# Side-chain preferences of a minibinder against the twinfilin ADF-H domain

The target was an ADF-H domain of twinfilin, an actin-binding protein, from Aedes aegypti.

Target sequence: QTGIKANAELLKFFGKCKDGKTRVLKVSIENEELALVDHKAVKKDWEKDYDALVKPLVEDDVPCYILYRLDYKIPTGYAWLLLSWVPEAATVRQKMLYASTKATLKLEFGSSNIKEEINATTKEETTLKGYQKHKI

Starting sequence of the 81-residue minibinder: SKNGGFSPAELEVFRVVEEFMDRRYRAAKRAGDLDSLRALLADILVYFTRREYRELIRRMKENGYDPELIRIIQEVWEALQ

The predicted pose of the binder on its target:
Amino acid sequence: QTGIKANAELLKFFGKCKDGKTRVLKVSIENEELALVDHKAVKKDWEKDYDALVKPLVEDDVPCYILYRLDYKIPTGYAWLLLSWVPEAATVRQKMLYASTKATLKLEFGSSNIKEEINATTKEETTLKGYQKHKI
Amino acid sequence: SKNGGFSPAELEVFRVVEEFMDRRYRAAKRAGDLDSLRALLADILVYFTRREYRELIRRMKENGYDPELIRIIQEVWEALQ
């Protein structure tokens, strides 16, 4: 939609991260590209990993996307959560960039693998408790 | 720059937003698919503050955008509240 696409490193990692070892990756829009910022390995089950691994990745005033592997299976592998962190303090420009680039991210990662989505504007919404409230 | 305390740079971003929404509205009308427009607008407006929403609506009315587009934006906003 915005012409912003994943850079080569991110595209390569999209393939690699489905090998069963990656719990979470952080993606941002940098230099008009979707870029890999960080990733963390599986340590425990997905619920126990959630707050420990997601909290350090979420910066107070810095938007990002978080792709988080849930442990339940679908025909194409594991299901993933897309958490779109766009804090209330973000500029309108950042809000537009992240809202309009989300579809491209989903397509390039694999839309069929993203089974759950959260649009978070507060830190509470980025926690496991926030995830649980979203499901209700 | 005086409209709700937005800087000139912020107001230019609103112009870009308005033009983007208008372009997508016209495309959606040609395709007969306003549902896809509503979904896109929801993805954008979920991040807006009330102050940003008010400025967007004020500007679009002042700048003569199609009343149907403005109404759709308002409907999506109200559904998100």
């Amino acid at each position: 939609q915005t012409g912003i696409k994943a850079n080569a490193e991110l595209l390569k990692f999209f393939g690699k991260c489905k090998d069963g070892k990656t719990r979470v990756l952080k993606v941002s829009i940098e230099n008009e590209e979707l870029a890999l910022v960080d990733h963390k390995a599986v340590k425990k089950d997905w619920e126990k990993d959630y707050d420990a691994l997601v909290k350090p990745l979420v910066e107070d005033d810095v938007p990002c996307y978080i792709l988080y592997r849930l442990d339940y299976k679908i025909p194409t592998g594991y299901a993933w959560l897309l958490l779109s962190w766009v804090p209330e303090a973000a500029t309108v420009r950042q809000k537009m960039l992240y809202a309009s680039t989300k579809a491209t991210l989903k397509l390039e990662f694999g839309s069929s693998n993203i089974k759950e989505e959260i649009n978070a504007t507060t830190k509470e919404e980025t926690t496991l408790k926030g995830y649980q409230k979203h499901k209700i | 720059s005086k409209n709700g305390g937005f800087s000139p740079a912020e107001l230019e971003v609103f112009r870009v937003v308005e033009e983007f929404m208008d372009r997508r509205y016209r495309a959606a009308k040609r395709a007969g698919d306003l549902d896809s427009l509503r979904a896109l607008l929801a993805d954008i407006l979920v991040y807006f503050t009330r102050r940003e929403y008010r400025e967007l609506i004020r500007r679009m009315k002042e700048n003569g955008y199609d009343p149907e587009l403005i109404r759709i934006i308002q409907e999506v906003w109200e559904a998100l509240q």

The site centred on a target helix bearing the nonpolar Val92, Met96 and Ala99 alongside the basic Arg93, Lys95 and Lys102. The strand residues Val86 and Asn119, nearby loops and the target's N-terminus bordered it. All structures and outcomes described here were computational predictions, untested by experiment. Each variant was made from, and compared with, the best design so far, termed the baseline.

1. F20I and E52M replaced the binder's Phe20, which lay against target Met96, and Glu52, which touched target Val92 and formed a salt bridge with Lys95. Predicted affinity decreased. The variant could not be placed reliably on the target; loss of the aromatic ring, the charge pair or both may have been responsible.

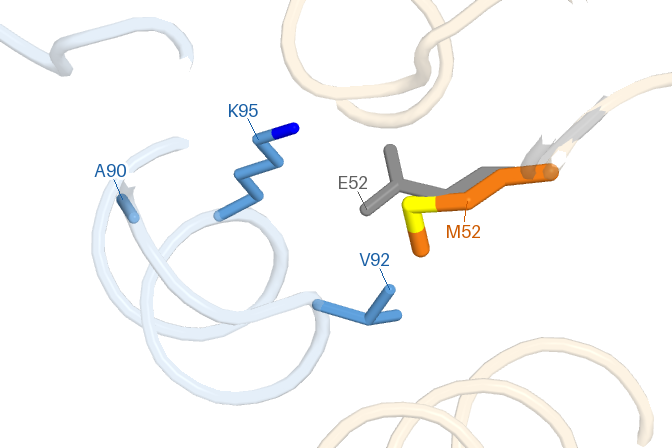
E52M overlaid on the earlier design's pose near target Ala90, Val92 and Lys95, with the old side chain gray, the new one orange and target residues blue. Only one of the repeated predictions is pictured each time, with dashes for its possible hydrogen bonds; the discussion ignores those that don't recur across predictions.

2. E52Y alone exchanged the same glutamate, the partner of target Val92 and Lys95, for tyrosine. This was a far poorer predicted binder, with no dependable binding geometry. Neither neutral replacement tried here could form the salt bridge, which suggested that a carboxylate beside Lys95 mattered.

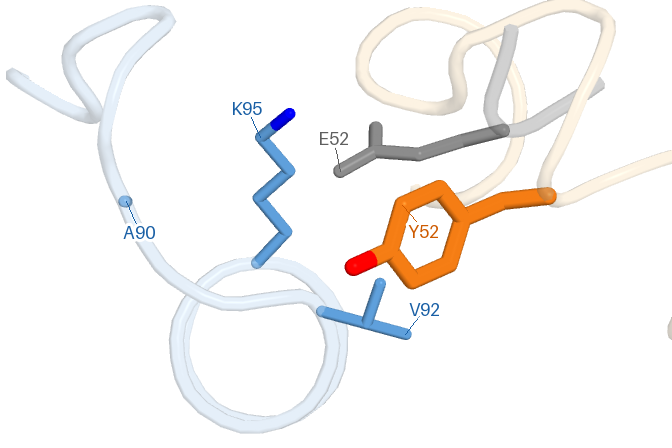
E52Y with target Ala90, Val92 and Lys95.

3. F14I and D43W altered the binder's Phe14, in contact with target Val92, and Asp43, paired with target Lys102. The combination was predicted to impair binding. Its position on the target was uncertain, and reduced packing at position 14 could not be separated from lost charge or added bulk at position 43.

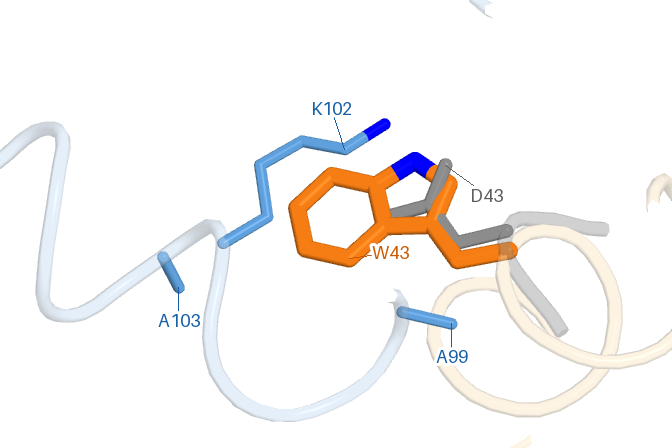
D43W beside target Ala99, Lys102 and Ala103.

4. V17E changed a valine resting on target Met96, while D43I removed the aspartate facing target Lys102. Predicted affinity decreased sharply, and no reliable complex emerged. Placing a charge against nonpolar surface and depriving the lysine of its partner were both plausible costs.

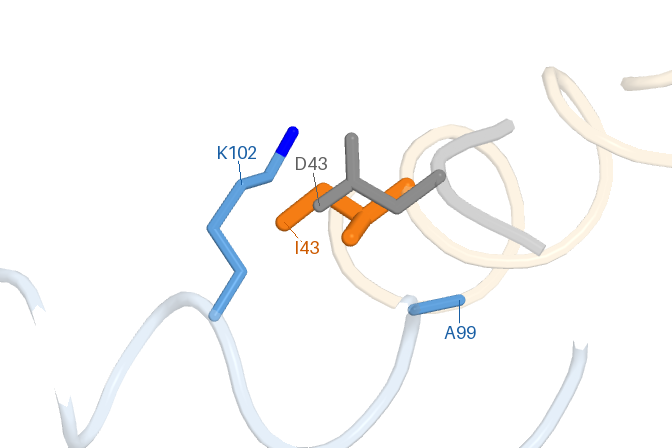
D43I with target Ala99 and Lys102.

5. R24L replaced an arginine hydrogen-bonded to target Gln1, and D43E lengthened the acid paired with target Lys102. Predicted affinity increased, and both mutations entered the baseline. The binder's Leu24 made no persistent contact, whereas Glu43 kept the salt bridge despite lying near the like-charged target Glu117. The longer acid may have reached the lysine more comfortably, although neither mutation was tested alone.

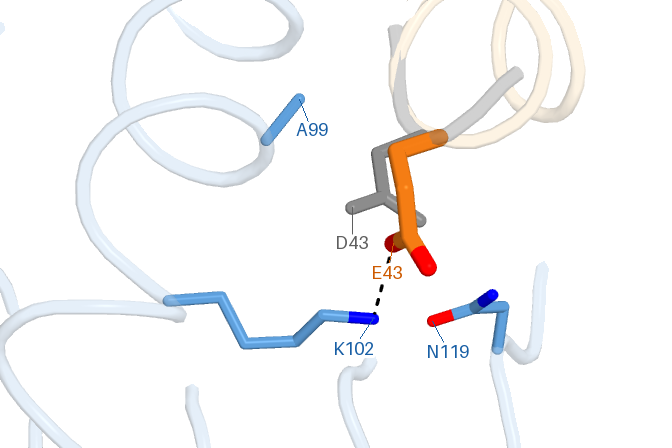
D43E among target Ala99, Lys102 and Asn119.

6. F20I was combined with V46F; in the baseline, the binder's Phe20 touched target Gln1 and Met96, and its Val46 touched target Asn119. The pair was expected to hurt considerably. No trustworthy arrangement was obtained, but both variants containing F20I had fared poorly, consistent with a need for that ring. Phenylalanine might also have crowded Asn119.

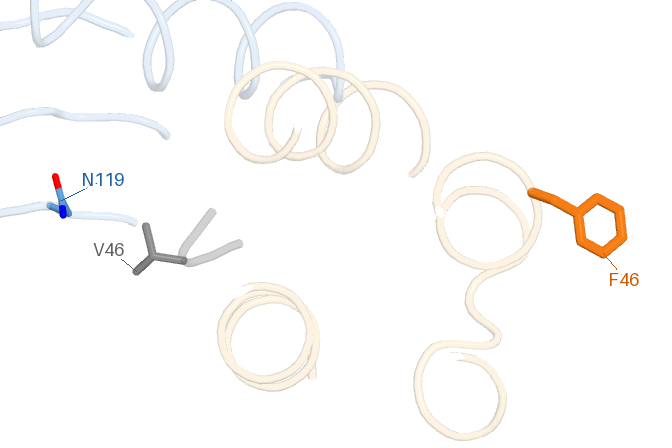
V46F overlaid on the earlier design's pose, with target Asn119.

7. V17N altered the valine against target Met96, and R23S an arginine with no lasting target contact. The result was a much poorer predicted binder whose placement remained unresolved. As with V17E, a polar group on the hydrophobic patch was a likely cause, though a second mutation was present in each case.

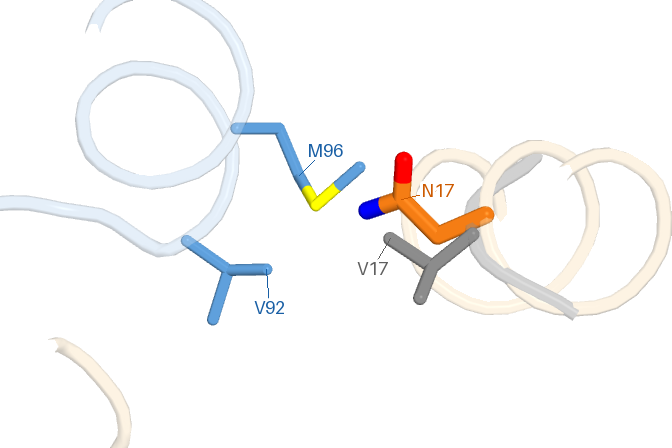
V17N overlaid on the earlier design's pose, with target Val92 and Met96.

8. Y47T shortened the binder's Tyr47, which nestled among target Val86, Lys95, Ala99, Asn119 and Thr121, with a backbone hydrogen bond to Lys95 and a hydrogen bond to Asn119. Predicted affinity fell steeply, leaving no credible docking geometry. Threonine was probably too short to span the space between the target's helix and strands.

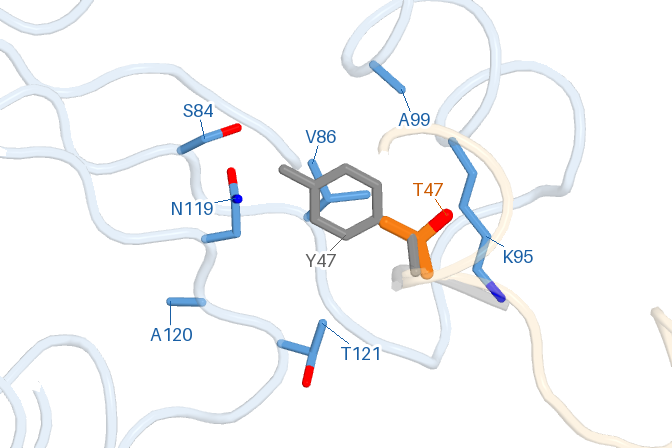
Y47T with target Ser84, Val86, Lys95, Ala99, Asn119, Ala120 and Thr121.

9. Y47W put a larger aromatic group in place of the same tyrosine, between target Lys95 and Asn119. It was predicted to impair binding severely, and the complex was again ill-defined. Aromatic character alone seemed insufficient: the site probably required the shape of tyrosine, its hydroxyl or both.

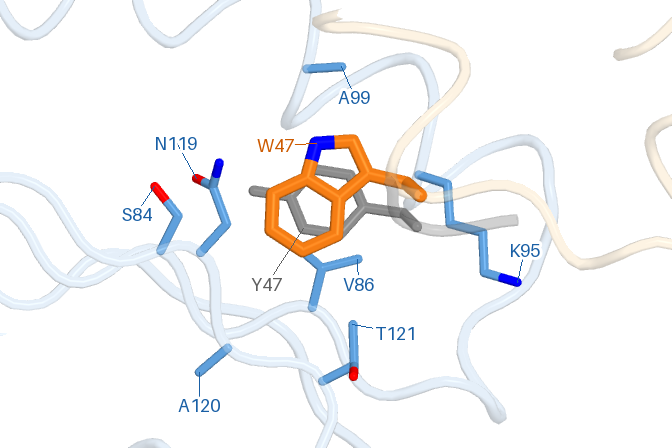
Y47W with target Ser84, Val86, Lys95, Ala99, Asn119, Ala120 and Thr121.

10. V46Q replaced the valine lying against target Asn119. Predicted affinity increased greatly, and this variant became the baseline. Gln46 retained the packing and added a hydrogen bond to Asn119. Elsewhere, the binder's Val17 gained contact with target Val92, and its Phe20 with target Thr2 and Ser100. An amide probably complemented the polar asparagine better than a hydrocarbon did, and may have helped seat the binder's first helix.

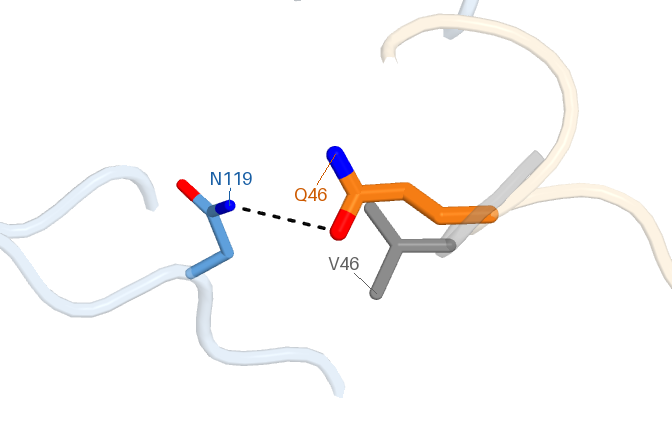
V46Q beside target Asn119.

11. A9E and E78K changed residues in the binder's first and fourth helices, neither consistently touching the target. Predicted affinity was essentially unchanged, so the baseline was retained. The new side chains also stayed clear of the target, which probably explained the tolerance.

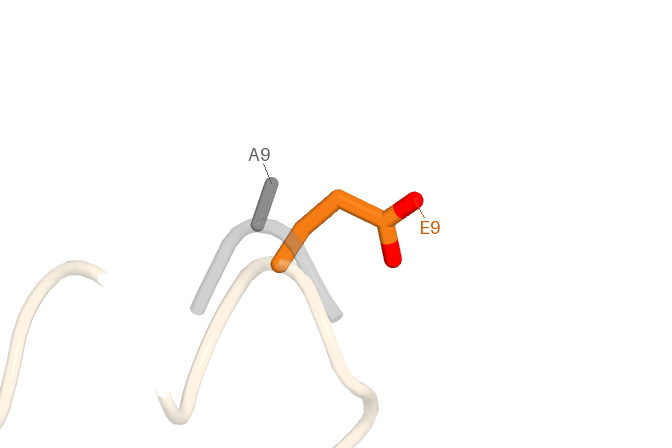
A9E, with no target residue close enough to be drawn.

12. V13D replaced a valine touching target Val92 and Arg93, while L24R restored arginine where leucine only grazed target Gln1. Together they were predicted to improve binding, and both were carried forward. The binder's Asp13 no longer touched Val92 but lay against Arg93 and formed a salt bridge with it, whereas Arg24 merely brushed Gln1. The new charge pair was the likelier explanation, although it was not isolated.

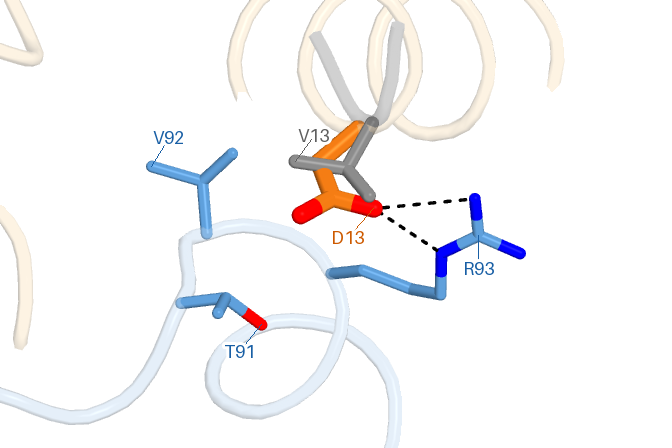
V13D with target Thr91, Val92 and Arg93.

13. K2N altered a binder loop residue lacking stable target contact, and R24K the arginine that skimmed target Gln1. The variant was a comparable predicted binder and was not adopted. Its Asn2 remained uninvolved, while Lys24 lay against Gln1 and hydrogen-bonded to its backbone. Contact with a potentially mobile chain end may have been worth little.

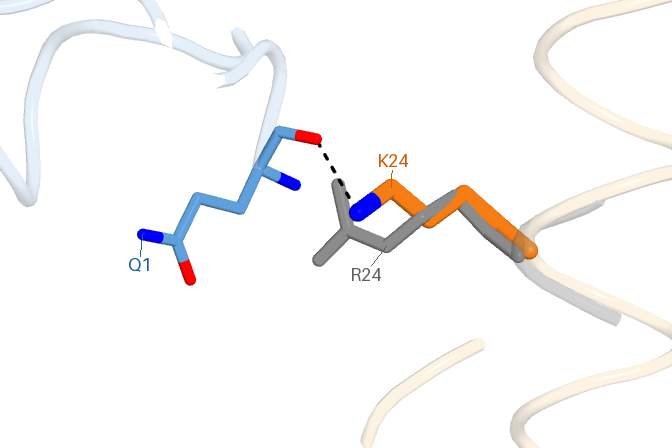
R24K beside target Gln1.

14. T49D changed a binder loop threonine that rested on target Glu88. It was expected neither to help nor to hurt, and the baseline stood. Asp49 lost that contact and only marginally reached target Lys95 without forming a salt bridge, apparently exchanging one minor interaction for another.

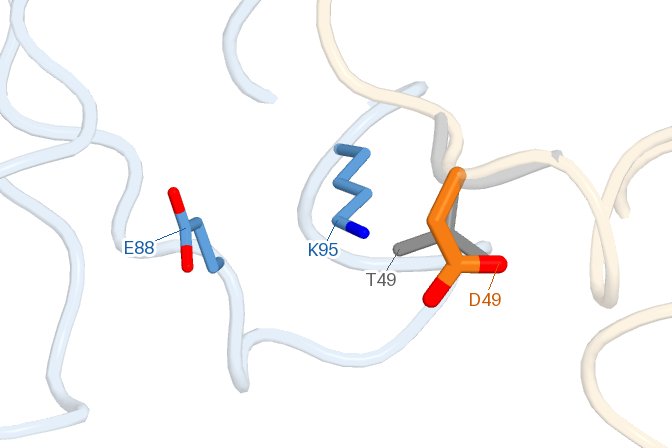
T49D with target Glu88 and Lys95.

15. R24M replaced the arginine at the edge of target Gln1, and L40A trimmed a leucine touching target Ser100. Predicted affinity held about level, and neither mutation was kept. Neither new residue maintained a target contact, although the binder's Phe20 gained one with Gln1. Both mutated positions appeared peripheral.

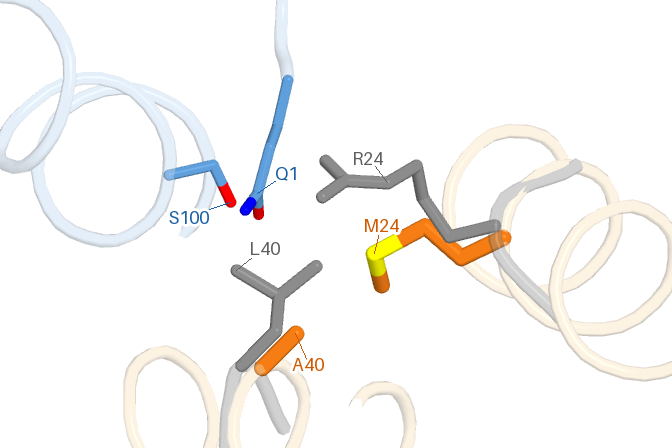
L40A and R24M with target Gln1 and Ser100.

16. V16E changed a valine lying against target Arg93, and R24K again replaced the arginine near target Gln1. Predicted binding scarcely changed, leaving the baseline in place. The binder's Lys24 engaged Gln1 as before, and its Glu16 formed a salt bridge with Arg93, but Asp13 lost its own. The acids seemed to compete for the same arginine.

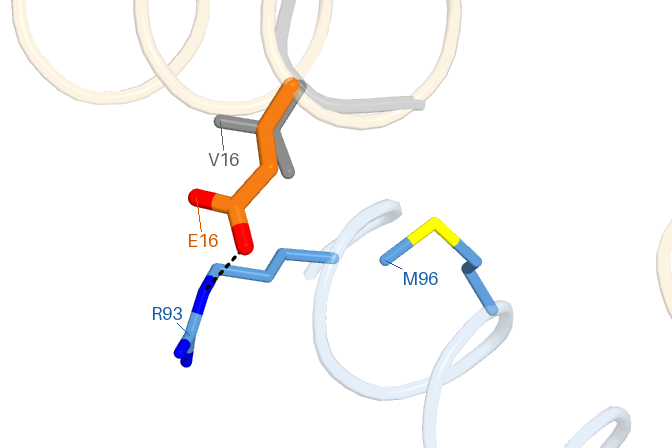
V16E with target Arg93 and Met96.

The best design overall was variant 12, which differed from the start by V13D, D43E and V46Q, position 24 having returned to arginine. It was a far better predicted binder than the start, and its interface was modelled with confidence.

Final sequence: SKNGGFSPAELEDFRVVEEFMDRRYRAAKRAGDLDSLRALLAEILQYFTRREYRELIRRMKENGYDPELIRIIQEVWEALQ

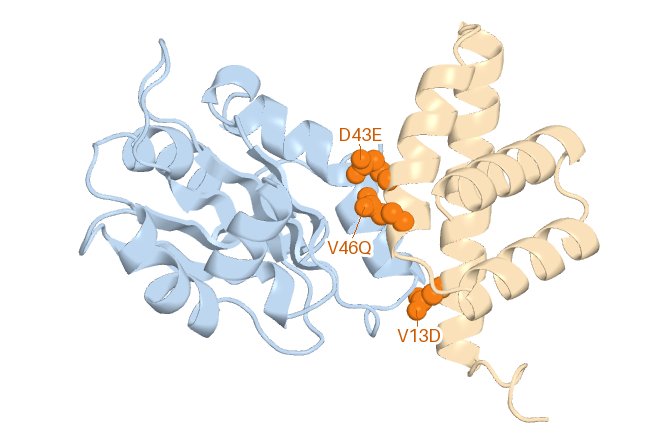
The whole final complex, with the target pale blue, the binder pale orange and side chains differing from the start as orange spheres.

The predictions favored a nonpolar centre, with the binder's Phe14, Val17, Phe20, Ile44 and Phe48 covering target Val92, Met96 and Ala99, although Ile44 and Phe48 were never varied. Beside it, binder position 47 called for tyrosine over threonine or tryptophan. Around this centre, the preferred binder residues matched polar partners on the target: Gln46 with Asn119, and the acids Asp13, Glu43 and Glu52 with Arg93, Lys102 and Lys95, respectively. Binder positions 24, 40 and 49 appeared tolerant, and a second acid directed at target Arg93 brought no evident gain. The predictions argued most directly against replacing the binder's Tyr47 or Glu52. Less certainly, because the mutations were paired, they disfavored polar residues at position 17, loss of the rings at 14 and 20, hydrophobic residues at 43 and a bulky aromatic group at 46.